Target, a bacterial protein containing a NusG-like N-terminal domain: MSTQNAGWYAVYTRSRHEKQVAAFLARQQIETYLPLRRAWSSRKDRKLTIDVPALPGYLFVRCTLFAETRALIKRASGVLHLVESAGRPAAIPAIQIESLRTALTHTFNAEGHPFLKVGDRVRVVRGPMVGVEGYLVRVAEARQRLVIAVDYVNQALSVEIDGSCVEPAH
Starting binder, a 73-residue minibinder: QSIESLIELNFKLMMLQIQPGATIEDYERVLRTLEKEIAYFEAKNDPGYDKLIAQLKEQAEFLKKKIEEKKNQ

This is the structural model for those sequences.
């Protein structure tokens, strides 16, 4: 029982700062896990997808949380706070980190997400709008949201749908 | 069954462990979802899911223990 015990901790970051925070902490030799999933990019050629945070605003660090380590994490540009319980950083059981990795492995094994461009025909395949078809009008990349001009309705009507719910239609 | 639902479930499990104010009902709701996911993947009868299933079952047992602890407070 005398062996020092590192733990997993959740770090909450500013929107779209997850990758830069993870890179900084890794350079400081802090074991870091940023859960990622695949998404399409509106700014890339059709051969590319991008990796985006699976849990927006969250990444995880494994460390013994000495005062200097905690201070380093809190000072990192883009970090808002360590997630706490009762005023102290809360350790996450390792099995929960491992389970998330396993789940995301199955996500990557279902790879093959096509690159979508404005004007591409798309179909909703998940959620309350399943079965709706239309054309991609705009991508709100910050939230991975798509604006789709819906078939069978006035062309001035558009809906915003999570990109994970949409696939190309042929 | 969506892989996204597994990611959401994992996040809910993490939040239960680290956020204050979780109630017995919050734990029970997540446990029911977790048991539903276990049953779904067991029904696939696919060894590729054995590690995932084992991990989900371990978490279900942990939640059951936490629920019993809260009932005794």
């Amino acid at each position: 029982m005398s062996t020092q015990n590192a733990g997993w901790y959740a770090v909450y970051t500013r929107s779209r700062h997850e990758k830069q925070v993870a890179a900084f902490l890794a350079r400081q030799q802090i074991e870091t896990y940023l859960p990622l999933r695949r998404a399409w990019s509106s700014r890339k050629d059709r051969k590319l997808t991008i990796d985006v945070p699976a849990l927006p605003g969250y990444l995880f660090v494994r460390c013994t949380l000495f005062a200097e380590t905690r201070a380093l994490i809190k000072r990192a540009s883009g970090v808002l706070h360590l997630v706490e319980s009762a005023g102290r950083p809360a350790a996450i059981p390792a099995i929960q980190i491992e389970s998330l990795r396993t789940a995301l492995t199955h996500t990557f094994n279902a790879e093959g997400h096509p690159f979508l461009k404005v004007g591409d025909r798309v179909r909703v395949v998940r959620g309350p709008m399943v079965g709706v078809e239309g054309y991609l009008v705009r991508v709100a990349e910050a939230r991975q949201r798509l604006v789709i001009a819906v078939d069978y309705v006035n062309q001035a009507l558009s809906v915003e749908i999570d990109g994970s719910c949409v696939e190309p239609a042929h | 069954q969506s892989i996204e639902s597994l990611i959401e479930l994992n996040f809910k499990l993490m939040m239960l462990q680290i956020q204050p104010g979780a109630t017995i009902e919050d734990y029970e709701r997540v446990l029911r979802t977790l048991e539903k996911e276990i049953a779904y993947f067991e029904a696939k009868n696919d060894p590729g899911y054995d590690k995932l299933i084992a991990q989900l079952k371990e978490q279900a047992e942990f939640l059951k223990k936490k629920i019993e602890e809260k009932k005794n407070q």

NusG-family proteins are transcription factors that associate with RNA polymerase. The binder addresses a mixed patch on this one. Target helices supply I95, Q96, S99, L100, T102, A103, L104, H106 and T107. Strand residues Y58 and F60 add aromatic surface, and loops contribute L55, V83, S85, A90, I92 and P93, with A142 and R143 at another edge.

Two binder helices do most of the work at the start. On helix 1, I3, L6, I7, N10, F11, M14, Q17 and I18 run from the H106 end of the patch to the V83 loop. On helix 3, Y49, L52, Q55, E58 and Q59 lie along the target's I95–H106 stretch.

Every structure and every verdict on binding here is computed; none comes from an experiment. Each candidate is compared with the incumbent, the best design so far, and replaces it only if it is predicted to bind better.

## E8D

The first candidate carries E8D, a mutation on helix 1. Predicted binding is essentially unchanged, so the starting design remains the incumbent. Neither E8 nor D8 makes a steady contact with the target, and both are acidic, which probably explains the small effect. Elsewhere, the binder's E4 now sits near the target's E111, a pairing of like charges that offers no obvious benefit.

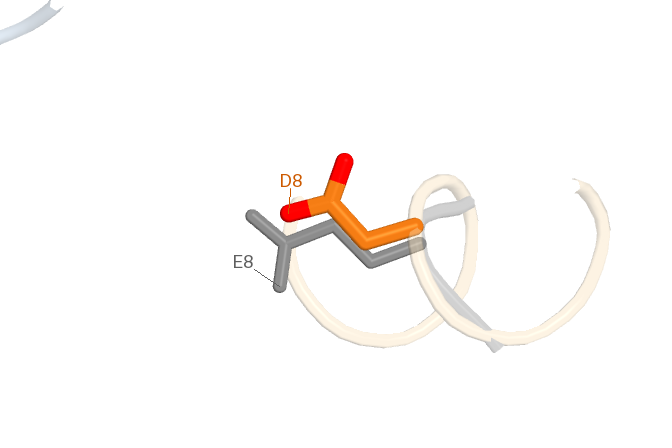
Close-up of E8D, with the old side chain in gray and the new one in orange; target residues are blue where drawn, but none is close enough here. Here and below, any dashes link polar atoms that lie close in one sampled model; some don't hold up in repeat predictions, and the text doesn't count them.

## Q55Y

Q55Y changes a helix 3 residue in the middle of the interface. The candidate is a poorer predicted binder than the incumbent, which stays. Q55 rests against the target's I95 and S99 and hydrogen-bonds to T102. The model finds no reliable placement for Y55, so its new contacts can't be read. Tyrosine's larger ring may simply be hard to fit where glutamine sat.

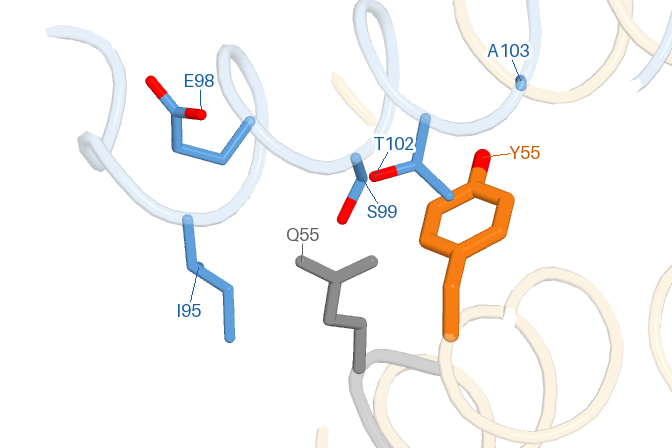
Close-up of Q55Y with target residues I95, E98, S99, T102 and A103.

## M14P

Next comes M14P, in the middle of helix 1. Predicted affinity is lower, and the incumbent holds. M14 is a flexible, greasy side chain nestled among the target's F60, Q96, I97 and L100. P14 has no dependable modelled position. Proline is a poor fit inside a helix, so the mutation may disturb the helix as well as remove the methionine's hydrophobic cover.

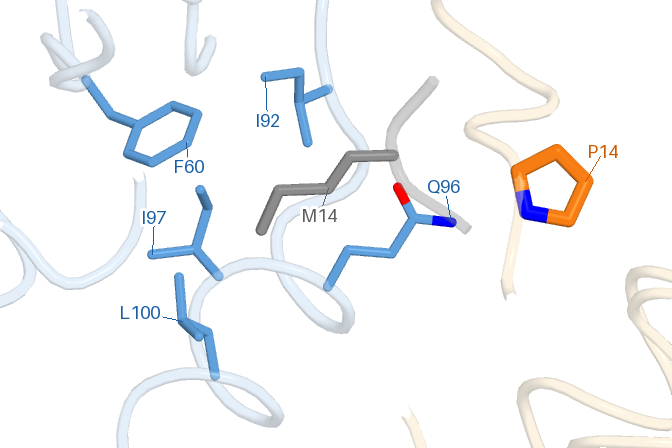
Close-up of M14P, laid onto the earlier design's pose, with target residues F60, I92, Q96, I97 and L100.

## Y49S

Y49S sits near the beginning of helix 3, and it is predicted to diminish binding; the incumbent is kept. Y49 lays its aromatic side chain against the target's H106. S49 can't be placed with any certainty, but serine is small and has no ring, so it likely leaves H106 with much less cover.

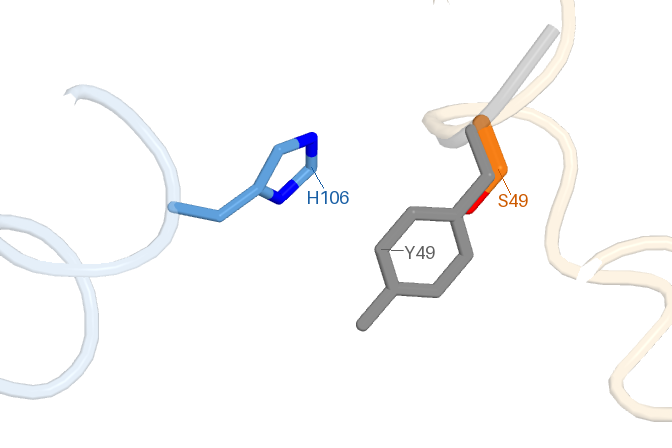
Close-up of Y49S, laid onto the earlier design's pose, with target residue H106.

## K44E

K44E reverses a charge on helix 2, away from the main contact surface. This candidate is a far better predicted binder and becomes the new incumbent. The contacts don't show why: neither K44 nor E44 holds a steady contact with the target in these models. A change in longer-range charge attraction is possible, but that is only an inference.

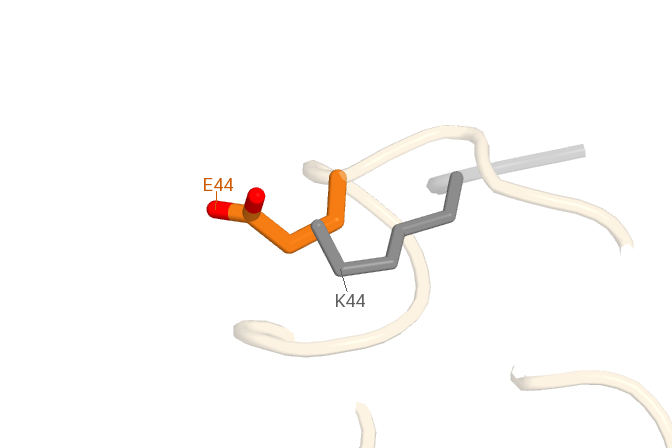
Close-up of K44E; no target residue is close enough to be drawn.

## F62I

On helix 3, F62I replaces an aromatic side chain with a smaller, branched one. Predicted binding is reduced, so the K44E design remains the incumbent. F62 packs against the target's P93, whereas I62 loses that contact and only grazes I95. The flat ring of phenylalanine probably covers the proline better than isoleucine can.

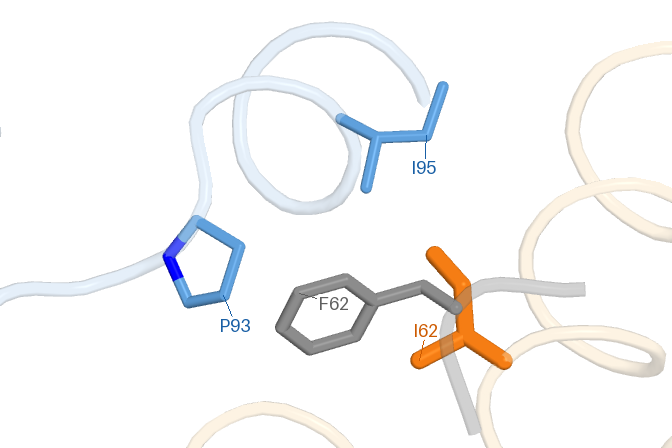
Close-up of F62I with target residues P93 and I95.

## P20N

P20N falls in the loop after helix 1. The result is a large predicted loss, and the incumbent is unchanged. P20 has only a slight contact with the target's S85, too little to account for the drop by itself. N20 has no trustworthy position in the model. Proline stiffens a backbone and asparagine doesn't, so a looser loop may be part of the cause.

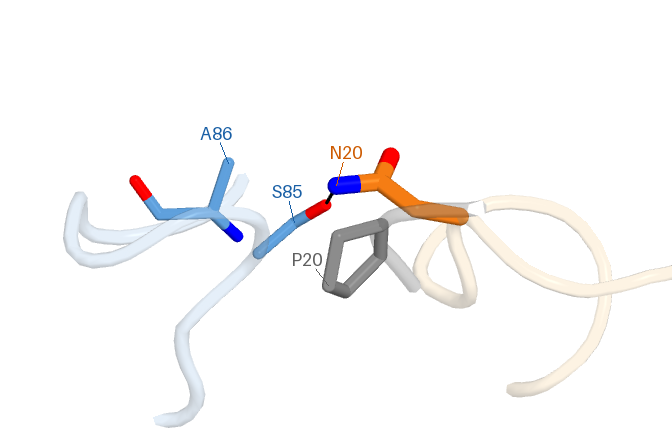
Close-up of P20N with target residues S85 and A86.

## E58D

E58D is a conservative-looking mutation on helix 3: the charge stays and the side chain loses one carbon. Even so, the candidate is a far poorer predicted binder than the incumbent. E58 packs against the target's I95, while D58 can't be placed reliably. The shorter side chain may not reach I95 as well, although that seems a modest reason for so large an effect.

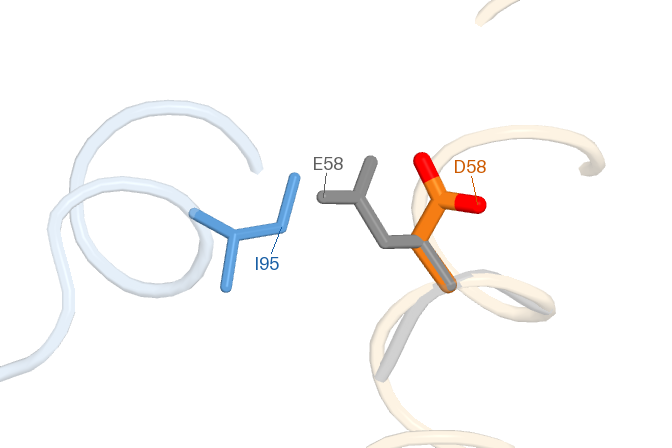
Close-up of E58D, laid onto the earlier design's pose, with target residue I95.

## L13Q + E58K

This candidate pairs L13Q on helix 1 with E58K on helix 3. Predicted affinity is much lower, and the incumbent stays. L13 only brushes the target's Q96, while E58 packs on I95; neither replacement has a dependable modelled position. Lysine is no shorter than glutamate, so its opposite charge is the likelier problem at 58, but the pairing leaves each mutation's share unknown.

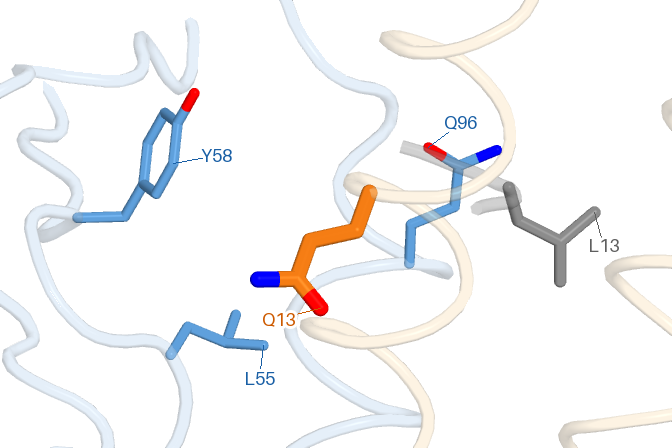
Close-up of L13Q, laid onto the earlier design's pose, with target residues L55, Y58 and Q96.

## Q17E + Y49F

Q17E on helix 1 joins Y49F on helix 3. Together they are predicted to diminish binding greatly, so the incumbent survives. The contacts don't explain it. E17 still packs on the target's P93, as Q17 does, and F49 keeps H106 while adding A142. The pair introduces a negative charge and removes a hydroxyl, and nothing here separates the two effects.

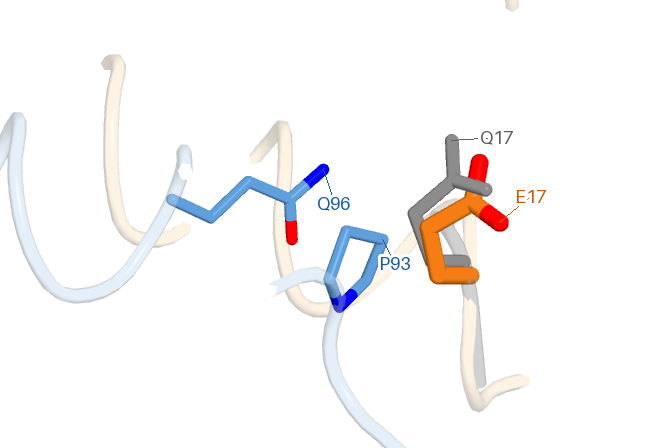
Close-up of Q17E with target residues P93 and Q96.

## E4D + K51E

E4D, on helix 1, comes with K51E, on helix 3. The candidate is a far poorer predicted binder, and the incumbent remains. E4 lightly touches the target's K117, and D4 loses that touch. K51 packs on T102, but E51 barely meets it. Elsewhere, the binder's I3 lets go of H106 while I7 gains L100. Weaker contact at both mutated sites may contribute, in unknown proportions.

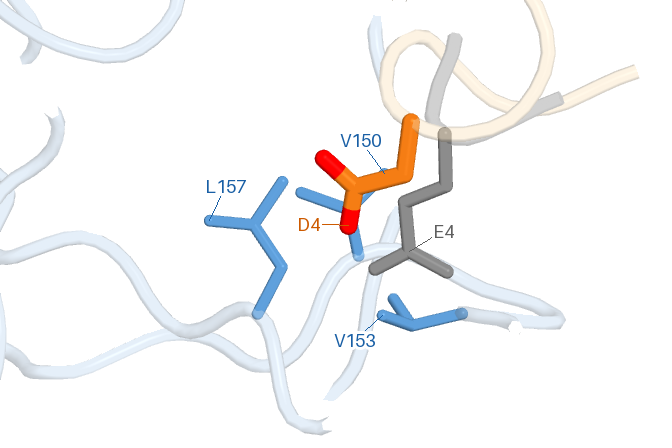
Close-up of E4D, with the old binder laid onto the new pose and target residues V150, V153 and L157.

## S2D + N10L

S2D lies at the binder's start, before helix 1, and N10L lies within that helix. The pair gives a predicted gain and becomes the new incumbent, carrying K44E along with it. Neither S2 nor D2 steadily touches the target. N10 packs on S99 and L100, while L10 keeps only S99. The binder's L6 also loses A103, though Q17 gains a hydrogen bond to Q96. Leucine's greasier surface may help, but the contact changes are mixed and the credit can't be divided.

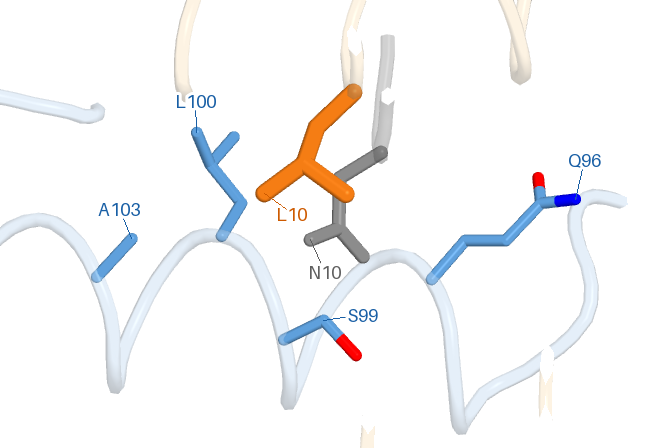
Close-up of N10L with target residues Q96, S99, L100 and A103.

## E44A + E58K

E44A removes the acid introduced earlier on helix 2, and E58K returns on helix 3. Predicted binding is reduced, leaving the incumbent in place. Position 44 has no steady target contact either way. K58, however, loses E58's packing on the target's I95, and the binder's I3 loses T107, while L10 gains L100. The lost I95 contact is a plausible cause, yet the loss of charge at 44 could matter too.

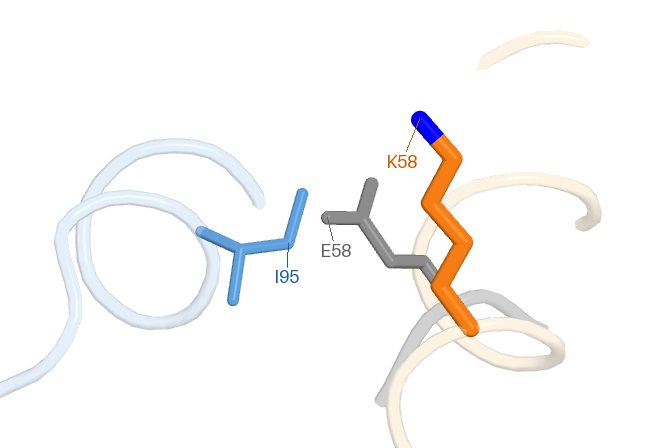
Close-up of E58K with target residue I95.

## M14Y + L52H

M14Y on helix 1 is combined with L52H on helix 3. The outcome is a large predicted loss, and the incumbent stands. The whole binder also settles in a different pose. M14 covers F60, Q96, I97 and L100 on the target; Y14 instead meets S99 and L100. L52 packs on T102 and A103, but H52 only skims Q96. Swapping two greasy side chains for bulkier or more polar ones probably upsets the fit, though their effects can't be separated.

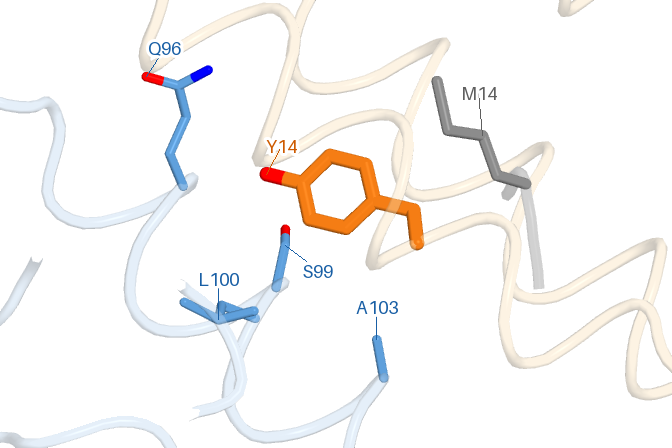
Close-up of M14Y, with the old binder laid onto the new pose and target residues Q96, S99, L100 and A103.

## L52K

L52K tests the same helix 3 position alone. Again the candidate is a far poorer predicted binder, and the incumbent is kept. L52 packs on the target's T102 and A103, whereas K52 has no reliable modelled placement. A charged lysine is likely a poor substitute for leucine in this largely greasy contact.

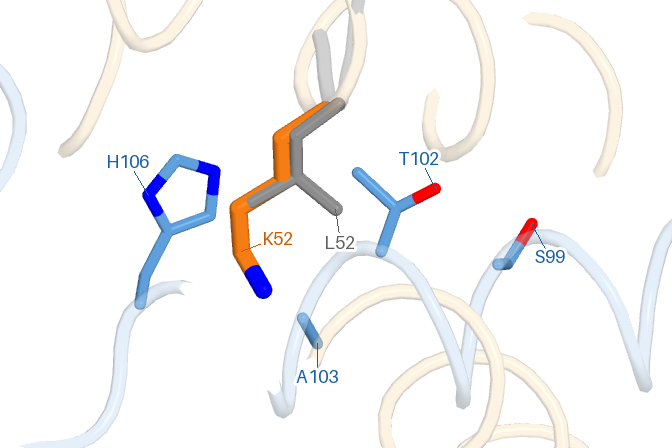
Close-up of L52K, laid onto the earlier design's pose, with target residues S99, T102, A103 and H106.

## D46W

D46W puts a large aromatic side chain in the loop before helix 3. Predicted affinity is much lower than the incumbent's, which remains in place. D46 only lightly touches the target's A142. W46 packs on P93 instead, and the binder adopts a different pose. Tryptophan's bulk may favor that shift, so a new contact in the model doesn't guarantee a better predicted interface.

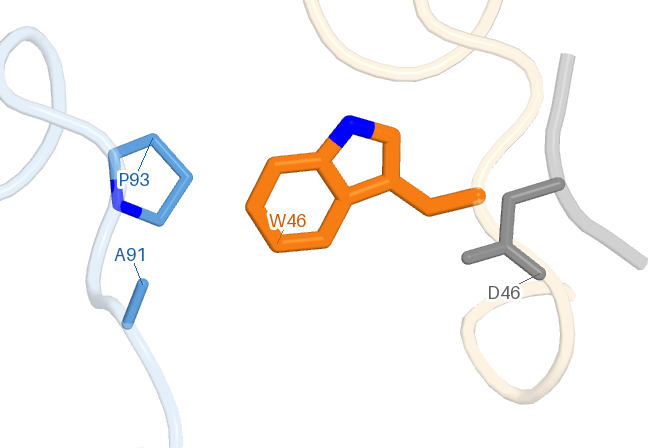
Close-up of D46W, with the old binder laid onto the new pose and target residues A91 and P93.

## I18F

I18F exchanges one hydrophobic side chain for a larger, aromatic one near the end of helix 1. The candidate is a better predicted binder and takes over as the incumbent. I18 packs on the target's V83 and A90, and its backbone hydrogen-bonds to S85. F18 covers V83, E84, S85, A90 and I92. Q17 gives up its contacts with P93 and Q96, but its backbone now bonds to S85. The broader cover from phenylalanine is the likeliest reason for the gain.

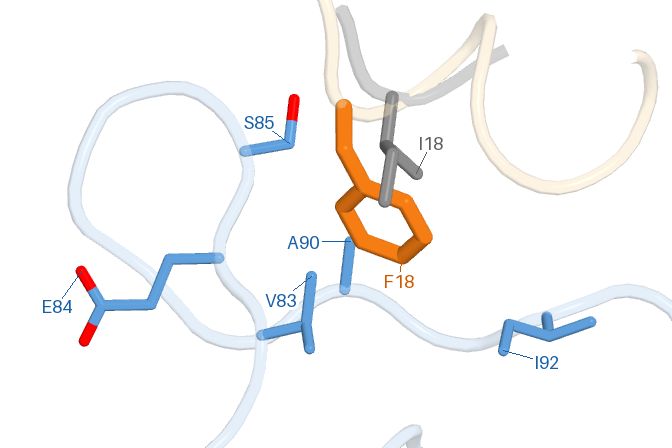
Close-up of I18F with target residues V83, E84, S85, A90 and I92.

## The final design

The I18F candidate is the best overall, combining S2D, N10L, I18F and K44E. It is a far better predicted binder than the starting design.

Final binder: QDIESLIELLFKLMMLQFQPGATIEDYERVLRTLEKEIAYFEAENDPGYDKLIAQLKEQAEFLKKKIEEKKNQ

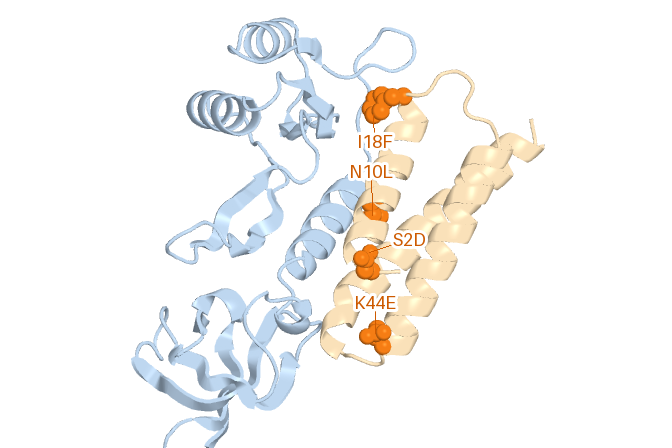
The whole final complex, with the target in pale blue, the binder in pale orange and the side chains that differ from the start as orange spheres.

## What this target wants from a binder

The predictions favor a greasy face on helix 1. I3 and I7 cover the A103–T107 region, F11 meets L55 and Y58, and M14 fills the space by F60, I92 and Q96. At 18, a broad aromatic side chain suits the V83–I92 loops better than isoleucine does. Leucine at 10 belongs to a favorable pair, so its own value is less certain.

Helix 3 needs more varied chemistry. L52 should stay hydrophobic against T102 and A103; lysine alone fares badly there. Q55 and Q59 combine packing with hydrogen bonds to T102 and S99, and tyrosine at 55 is unfavorable. Glutamate is the best choice tried at 58, beside I95: shortening it to aspartate is costly, and lysine appears only in losing pairs. Y49 favors an aromatic ring over serine beside H106, while phenylalanine remains untested alone. F62 is preferred to isoleucine.

At the edge, an acid at 44 is strongly favored over lysine. The final model shows E44 in a salt bridge with R143, a possible reason that wasn't visible when the mutation first appeared. D46 hydrogen-bonds to the backbone of A142, and tryptophan there is best avoided. So are proline at 14 and the loss of proline at 20.